# Side-chain replacements in a nanobody against a RelE/ParE family toxin

The surface this nanobody covers combines exposed β-strands near the target's N-terminus, charged helices beside them and part of the C-terminal helix. The target is a type II toxin-antitoxin system RelE/ParE family toxin from Gammaproteobacteria. Every structure and outcome here is a model's prediction, not an experimental result.

Target sequence: MKKFAFVNDAAEREYRALPADIQDEFGKDLRLIQYGQEPKLPIDFLDGIGIGVIELKINGSPAYRCVYVAKYLDTVVVLHSFKKTTNGVDRKAKGVAEQRLKVLMADVRESERCKKR

Starting nanobody: QLQLVESGGGLVQPGGSLRLSCEASGFTIIDQIMGWYRQAPGKQRELVAYILLRIIIKYADSVKGRFTISRDNAKNTVYLQMNSLRPEDTAIYYCAKTDNVFPPDDDYYWGKGTPVTVSS

The predicted pose of the binder on its target:
């Protein structure tokens, strides 16, 4: 079973600010992913941010998104969670996830160097 | 055999500082979720802080700005620097290894604890 974490305190605050039922729905899928199972919610692959970056989707009015990566550290890492404000414009949210991934990746590369010593 | 050994606790006056250490053996801390928790008499054990790598860090709101979690991979040790201590920080402080950052369950491996008393 993979570990679970938020990439930083801001990512956790964003997630916990979602409505409780939305947190529960994303939480069920994040738990499945920890067990190596496929999520049941619709997903997008966000290859432009990084290989293995996936967006979980809860559609509706309003719609919600949860961006994660699960290929590092044997951990499901939530990068960014948000409520969609307008149809089709996610550039700011994708930028947040991308920046957080870059910081995470620098740290992962450093830990891999330490393990090889 | 996994082992977590806490040290650095003691008696300190309000406004003082202490540095707790947790030395791990039987595993490396490099890619593990490591944390500090505390339990005051008659209360449930609560999160103080956790760390994964250098940047995945969370603090309890009650300690934010006063406590700093850090680690030294070469010594396989996690630290908790506690500044501006208050009487309400009085508790037994536990080091832990966990697979999940949500509330405590059977996924935690606990040290024996180190007592901290903050009183005039």
């Amino acid at each position: 079973m993979k570990k679970f974490a938020f990439v930083n305190d801001a990512a956790e605050r964003e997630y916990r600010a979602l409505p409780a039922d939305i947190q529960d729905e994303f939480g069920k899928d994040l738990r499945l992913i920890q067990y190596g199972q496929e999520p049941k919610l619709p997903i997008d692959f966000l290859d432009g941010i990084g290989i293995g970056v996936i967006e979980l989707k809860i559609n509706g009015s309003p719609a919600y998104r949860c961006v994660y990566v699960a290929k590092y550290l044997d951990t499901v890492v939530v990068l960014h969670s948000f409520k969609k404000t307008t149809n089709g414009v996610d550039r700011k949210a994708k930028g947040v996830a991308e920046q957080r991934l870059k910081v995470l990746m620098a740290d992962v590369r450093e830990s891999e160097r330490c393990k090889k010593r | 055999q996994l082992q977590l050994v806490e040290s650095g606790g003691g008696l300190v006056q309000p406004g003082g500082s202490l540095r707790l250490s947790c030395e791990a053996s039987g595993f490396t801390i490099i890619d593990q979720i490591m944390g500090w928790y505390r339990q005051a008499p008659g209360k449930q054990r609560e999160l103080v802080a956790y760390i994964l790598l250098r940047i995945i860090i969370k603090y309890a709101d009650s300690v934010k700005g006063r406590f700093t979690i850090s680690r030294d991979n070469a010594k396989n040790t996690v630290y908790l620097q506690m500044n501006s201590l208050r009487p309400e920080d009085t508790a037994i402080y536990y080091c832990a290894k966990t697979d999940n950052v949500f509330p405590p369950d059977d996924d935690y491996y606990w040290g024996k604890g180190t007592p901290v008393t903050v009183s005039s």

Numbering runs sequentially along each chain, without an antibody scheme. Each variant is built on, and compared with, the incumbent: the best design so far.

## p.Leu52Ile + p.Asn100Ser

These replacements likely make a poorer binder than the starting design. Originally, CDR2 Leu52 rests against target Leu73, while CDR3 Asn100 only grazes the toxin. The variant cannot be placed reliably, so its contacts offer no explanation.

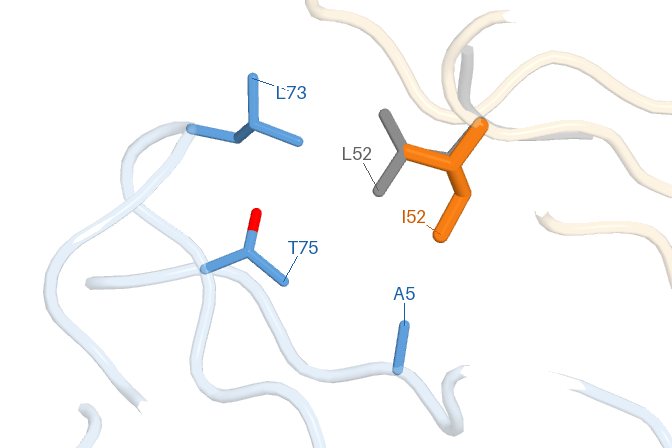
Binder p.Leu52Ile, with the old side chain gray, the new one orange and target Ala5, Leu73 and Thr75 blue. Here and below, any dashes link polar atoms that lie close in one sampled model; the text counts only contacts that most of the models share.

## p.Gln32Glu

With p.Gln32Glu in CDR1, affinity probably increases, and this variant becomes the incumbent. Either side chain only brushes target Lys3, but glutamate's negative charge may attract the lysine at a distance. Binder Asp31 also gains a hydrogen bond to target Ser111.

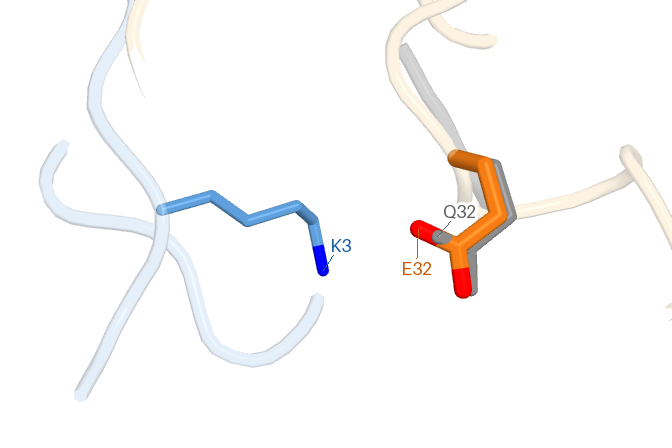
Binder p.Gln32Glu beside target Lys3.

## p.Leu53Gly + p.Arg54Asn

Predicted binding improves after these CDR2 replacements, and both are carried forward. Binder Gly53 gives up leucine's packing against target Leu73, Asp107 and Val108. Binder Asn54 trades arginine's salt bridge to target Asp107 for a hydrogen bond, and binder Leu52 now reaches target Thr75. Smaller residues may let the loop settle more comfortably, though neither is tested alone here.

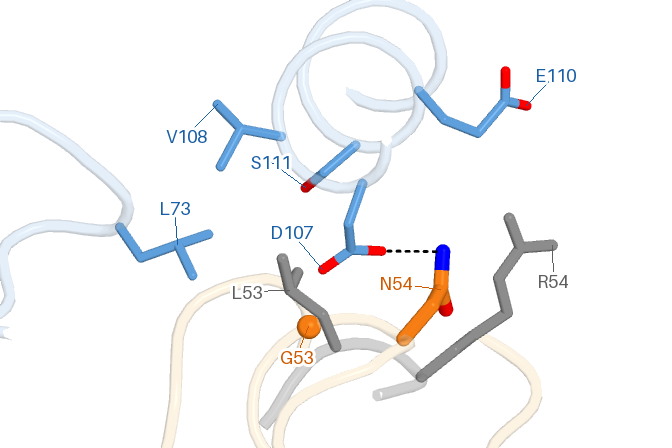
Binder p.Leu53Gly + p.Arg54Asn near target Leu73, Asp107, Val108 and Glu110.

## p.Glu32Asp + p.Ile55Ser + p.Asn100Pro + p.Val101Thr

This combination sharply decreases the binder's predicted affinity. In the incumbent, Ile55 lies against target Val103 and Asp107, Asn100 hydrogen-bonds to target Gln34, and Val101 pairs with the backbone of target Phe4. No dependable pose emerges for the variant, leaving the cause unresolved.

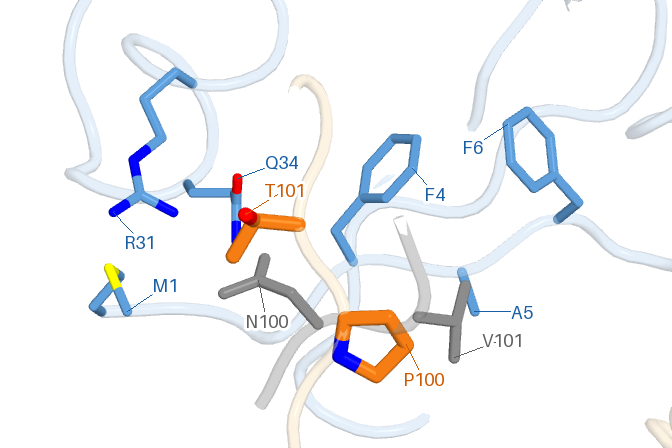
Binder p.Asn100Pro + p.Val101Thr, overlaid on the earlier design's pose, near target Phe4, Ala5 and Gln34.

## p.Ile33Leu

In the p.Ile33Leu variant, modelled recognition is poorer. CDR1 Ile33 packs against target Lys3, whereas leucine only skims it, and CDR3 loses contacts with target Gln34 and Arg16. Since the side chains are isomers, shape probably matters more here than hydrophobicity.

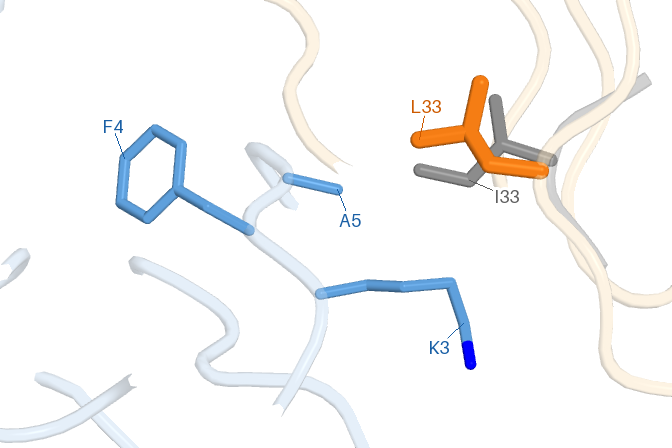
Binder p.Ile33Leu beside target Lys3, Phe4 and Ala5.

## p.Asn100Ser + p.Phe102Glu

This CDR3 pair likely gives a poorer binder than the incumbent. Binder Glu102 forms a salt bridge with target Arg16, but sits against target Phe4 and Phe6 as phenylalanine did. Removing water from a carboxylate there may cost more than the bridge returns. Binder Ser100 also lacks asparagine's hydrogen bond to target Gln34.

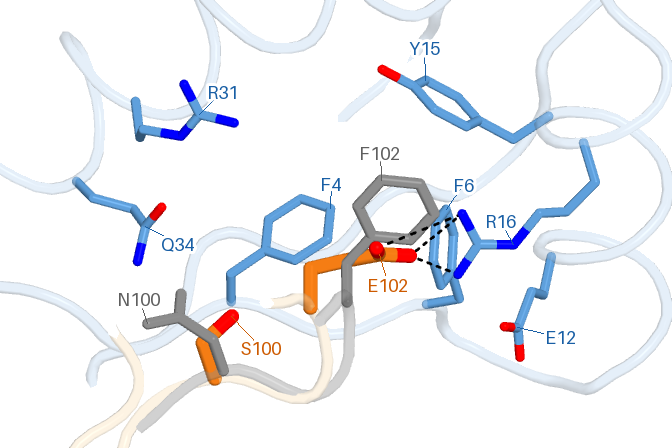
Binder p.Asn100Ser + p.Phe102Glu near target Phe4, Phe6, Arg16 and Gln34.

## p.Leu52Lys

With p.Leu52Lys, affinity probably falls steeply. Binder Leu52 nestles against target Leu73 and Thr75, while the lysine variant finds no convincing placement. A positive charge plausibly fits badly on this largely nonpolar patch near target Lys3.

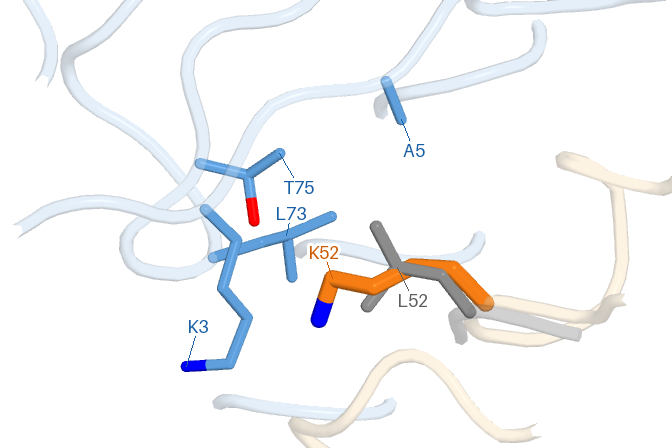
Binder p.Leu52Lys near target Lys3, Leu73 and Thr75.

## p.Asn100Ser + p.Val101Thr + p.Phe102Leu + p.Pro103Tyr

Computed binding improves after these CDR3 replacements, and all four enter the incumbent. Binder Thr101 keeps the backbone pairing with target Phe4, and binder Leu102 fits against target Phe4, Phe6 and now Tyr15. Both gain backbone hydrogen bonds to target Arg16, while binder Ser100 and Tyr103 make only glancing contact.

In CDR2, Ile55 gains packing against target Leu73, Val108 and Ser111 as Asn54 loses its hydrogen bonds to target Asp107. The binder seems to reseat itself, and the credit belongs to the whole set.

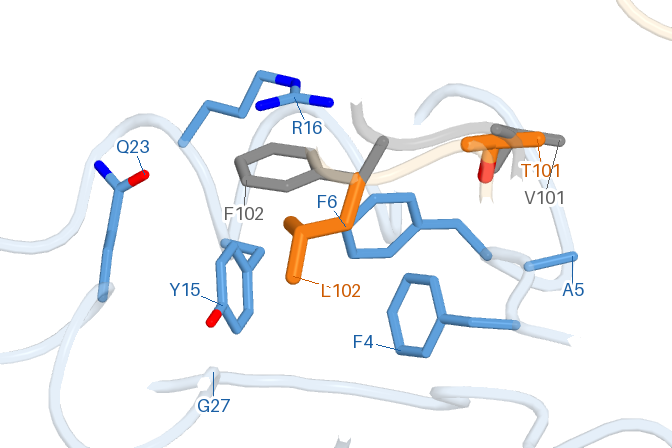
Binder p.Val101Thr + p.Phe102Leu near target Phe4, Phe6, Tyr15 and Arg16.

## p.Ile30Trp + p.Ile56Val + p.Asp99Ile + p.Thr101Leu

These replacements, spanning all three CDRs, greatly decrease expected affinity. Binder Trp30 and Leu101 retain their predecessors' contacts. However, the shorter binder Val56 loses hold of target Val7 and Val77, and binder Ile99 loses the backbone hydrogen bond to target Gln34. Either loss could contribute.

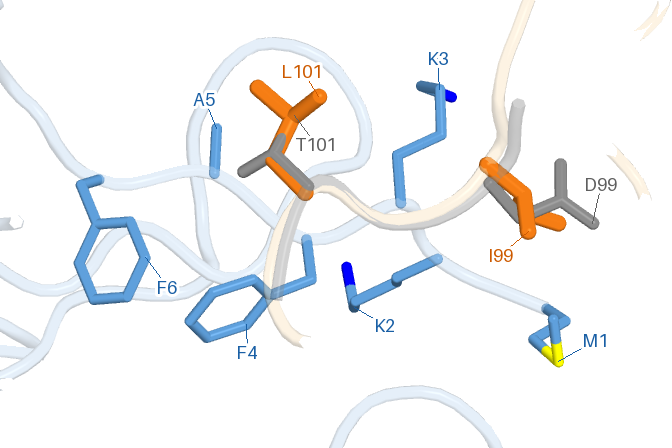
Binder p.Asp99Ile + p.Thr101Leu along target Met1 through Phe6.

## p.Tyr50His + p.Gly53Tyr + p.Ser100Glu + p.Leu102Phe

In this variant, predicted recognition is far poorer. The incumbent's Tyr50, Gly53 and Ser100 hardly meet the toxin, while its Leu102 occupies the aromatic patch. Added bulk could crowd CDR2 or CDR3, but without a trustworthy pose that remains conjecture.

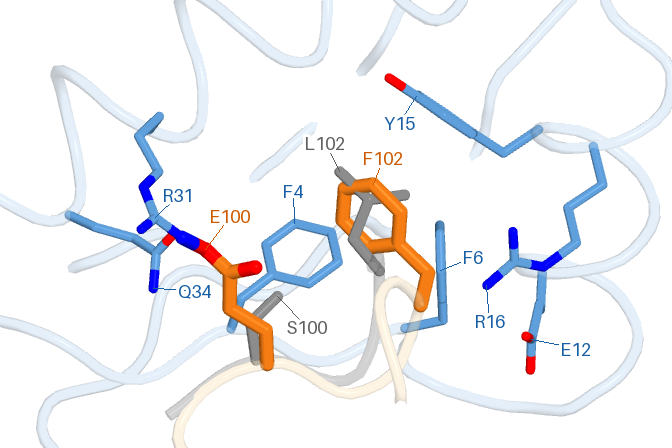
Binder p.Ser100Glu + p.Leu102Phe near target Phe4, Phe6, Tyr15 and Gln34.

## p.Leu52Val

The p.Leu52Val binder is likely on par with the incumbent, which stays. Valine only brushes target Lys3, Leu73 and Thr75, where leucine packs, and CDR1 loses contacts with target Lys115. New contacts may compensate: binder Ile56 reaches target Leu73, and binder Thr101 adds a hydrogen bond to the target Phe4 backbone.

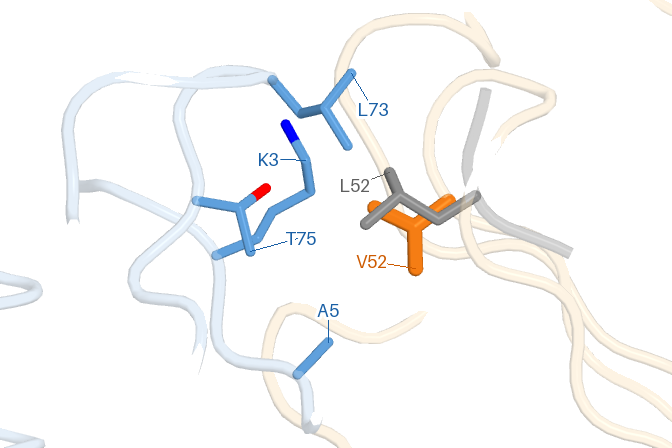
Binder p.Leu52Val beside target Lys3, Ala5, Leu73 and Thr75.

## p.Thr101Val + p.Asp106Pro

With this CDR3 pair, affinity probably decreases. Binder Val101 packs along target Phe4, Ala5 and Phe6 but loses the backbone hydrogen bond to target Arg16. Binder Pro106 gives up aspartate's salt bridge with target Arg31. The extra packing apparently fails to repay these polar losses.

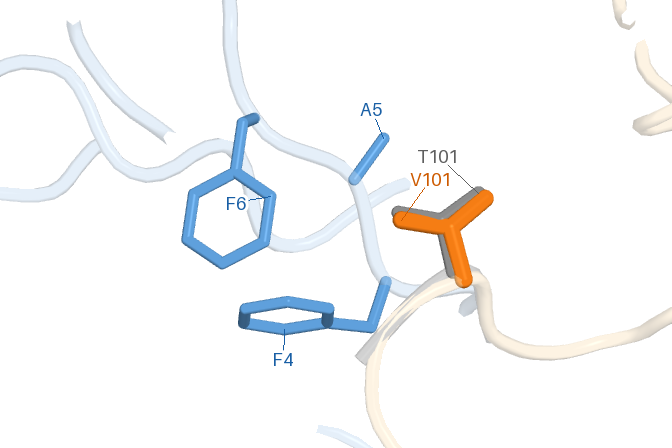
Binder p.Thr101Val beside target Phe4, Ala5 and Phe6.

## p.Glu32Gln + p.Thr101Trp

Modelled binding deteriorates severely after these replacements, and no reliable pose results. The first removes the favorable charge near target Lys3. The second puts a large ring where CDR3 pairs with target Phe4, possibly obstructing that close approach.

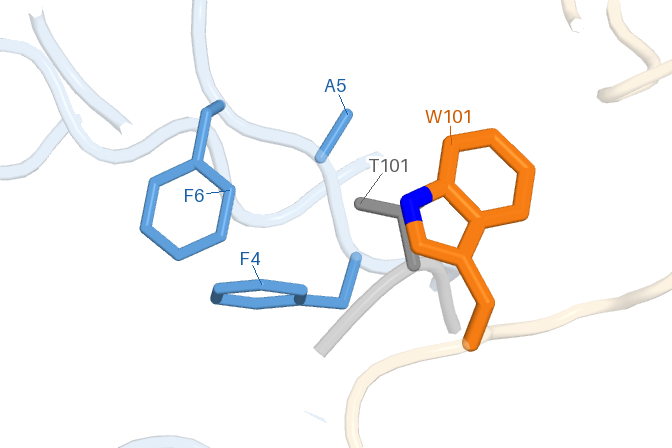
Binder p.Thr101Trp beside target Phe4, Ala5 and Phe6.

## p.Ser100Val

Within CDR3, p.Ser100Val greatly decreases predicted affinity. Both side chains merely graze target Phe4, so local contacts explain little. Farther away, binder Ile55 leaves target Leu73, Val108 and Ser111 for target Val103, and binder Asn54 regains its hydrogen bonds to target Asp107. Position 100 may therefore influence how the whole nanobody sits.

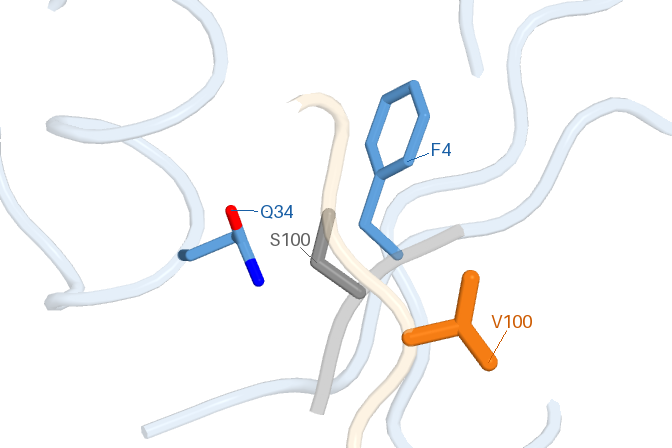
Binder p.Ser100Val near target Phe4 and Gln34.

## p.Ile33Phe + p.Ile55Gly + p.Ser100Asp + p.Tyr103Ser

In this variant, recognition is expected to be much poorer. Glycine removes the binder Ile55 side chain that lies against target Leu73 and the C-terminal helix, while phenylalanine enlarges the residue facing target Lys3. The modelled complex is too uncertain to single out a cause.

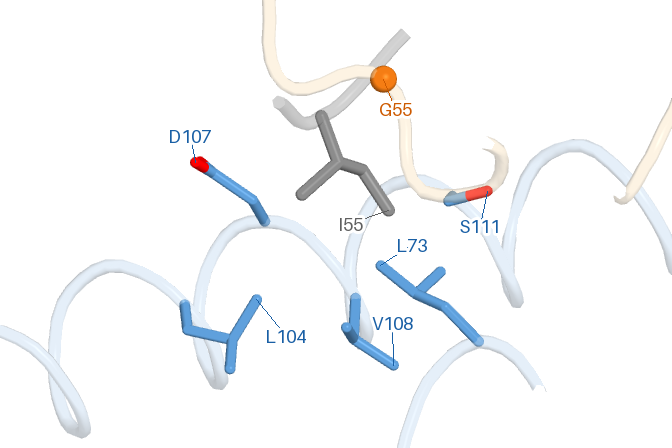
Binder p.Ile55Gly, overlaid on the earlier design's pose, near target Leu73, Asp107, Val108 and Ser111.

## p.Ile55Asn + p.Thr101Tyr

This pair likely makes a far poorer binder than the incumbent. Asparagine brings a polar amide to the site facing target Leu73 and Val108, and tyrosine adds bulk beside target Phe4. Both are plausible mismatches, although the variant has no settled pose in which to check them.

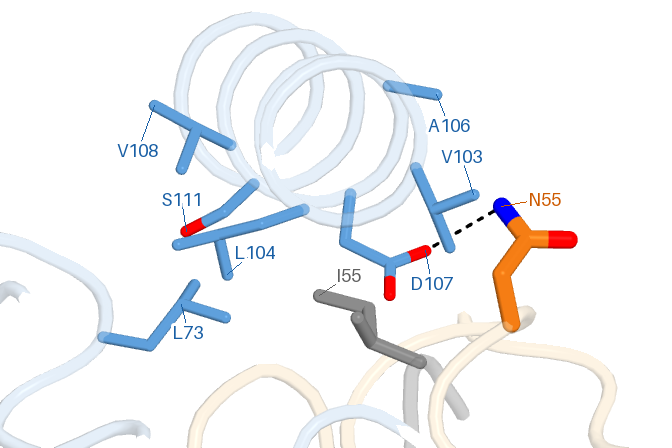
Binder p.Ile55Asn near target Leu73, Asp107, Val108 and Ser111.

## p.Ser100Arg + p.Asp107Thr

With these CDR3 replacements, affinity probably drops sharply. Binder Arg100 pairs with the target Phe4 backbone but brings positive charge close to target Arg16. Replacing the binder's own Asp107 removes a salt bridge with target Arg31. Both changes plausibly worsen the match to this basic patch, and binder Ile55 also loses packing.

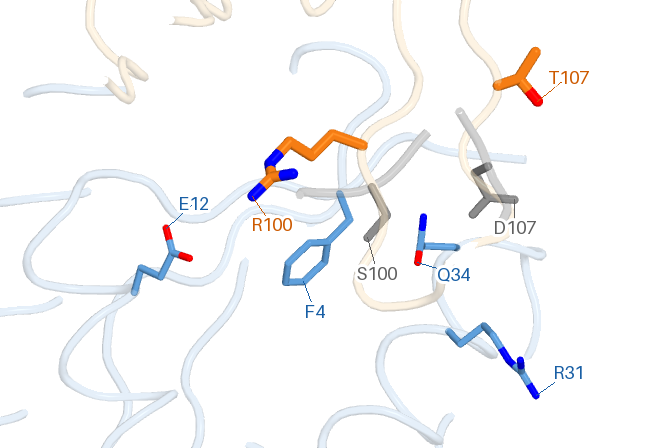
Binder p.Ser100Arg + p.Asp107Thr near target Phe4, Glu12, Arg31 and Gln34.

## p.Ile55Ser + p.Ser100Pro + p.Tyr103Phe + p.Asp107Leu

Predicted binding deteriorates after this combination. Binder Ser55 exchanges nonpolar packing for hydrogen bonds to target Asp107. Binder Phe103 gains packing against target Gly27 and Arg31, but binder Leu107 cannot keep the salt bridge to that arginine. Binder Asp99 also loses its backbone pairing with target Phe4, perhaps because the adjacent proline constrains the loop.

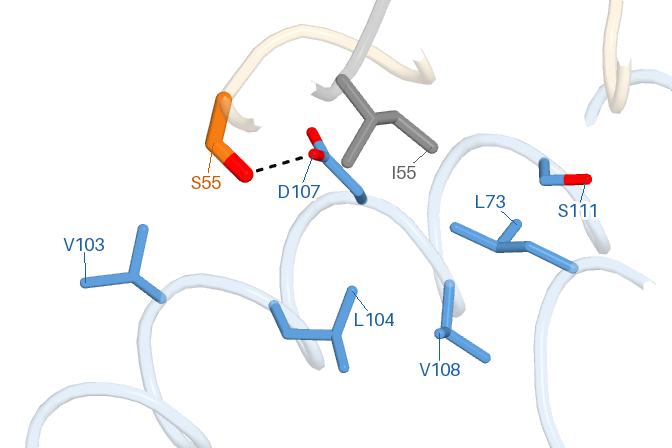
Binder p.Ile55Ser near target Leu73, Asp107, Val108 and Ser111.

## p.Gly53Leu + p.Ser100Pro

Together, these replacements greatly decrease computed affinity. Binder Leu53 recovers its original packing against target Leu73, Asp107 and Val108, while binder Ile55 loses target Leu73, Val108 and Ser111. The two side chains may compete for one surface. Binder Pro100 scarcely contacts the toxin, but its rigidity could also contribute.

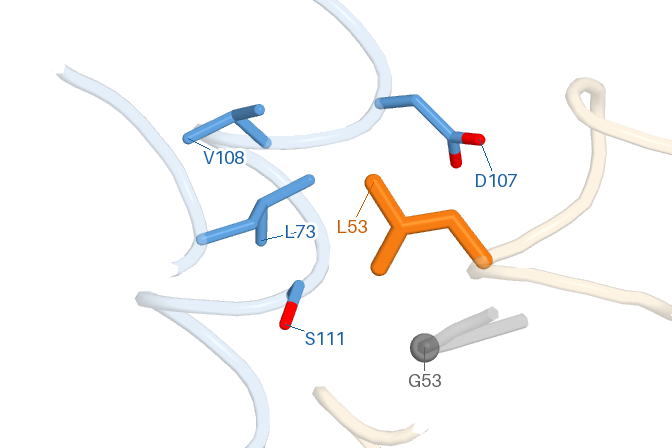
Binder p.Gly53Leu beside target Leu73, Asp107, Val108 and Ser111.

## The resulting design and what this target wants

The best design carries p.Gln32Glu + p.Leu53Gly + p.Arg54Asn + p.Asn100Ser + p.Val101Thr + p.Phe102Leu + p.Pro103Tyr. It is predicted to bind far better than the starting nanobody, with moderate confidence in the modelled interface.

Final nanobody: QLQLVESGGGLVQPGGSLRLSCEASGFTIIDEIMGWYRQAPGKQRELVAYILGNIIIKYADSVKGRFTISRDNAKNTVYLQMNSLRPEDTAIYYCAKTDSTLYPDDDYYWGKGTPVTVSS

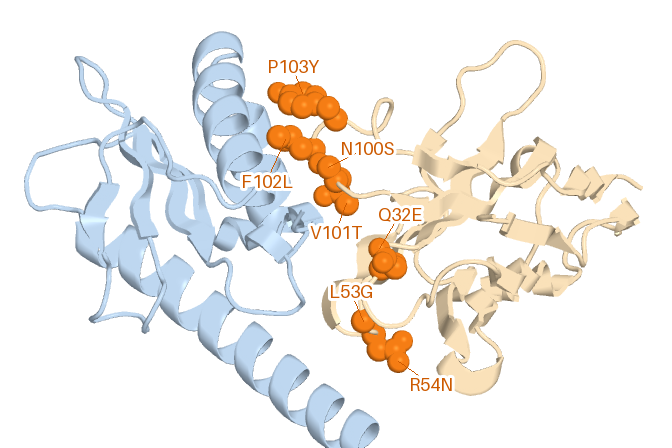
The final complex, with the target pale blue, the binder pale orange and side chains that differ from the start as orange spheres.

The predictions favor a CDR3 whose Asp99 and Thr101 pair with the backbone of target Phe4. They favor a small serine at binder position 100, nonpolar Leu102 against target Phe4, Phe6 and Tyr15, and acidic binder residues 106 and 107 facing target Arg31.

In CDR2, they favor leucine or valine at 52, the compact Gly53 and Asn54 pair, and isoleucines at 55 and 56 to cover target Leu73, Val108, Val7 and Val77. In CDR1, Glu32 and Ile33 suit target Lys3, while Ile30 and Asp31 meet target Lys115. Framework Lys58 and Lys64 supply salt bridges to the acidic patch at target Asp9 and Glu12, though neither lysine is varied.

The clearest things to avoid in the binder, according to single replacements, are lysine at 52, valine at 100 and leucine at 33. More tentatively, because they appear only in combinations, the predictions disfavor glycine or polar residues at 55, aromatic rings at 101, negative charge at 102 and loss of the CDR3 aspartates.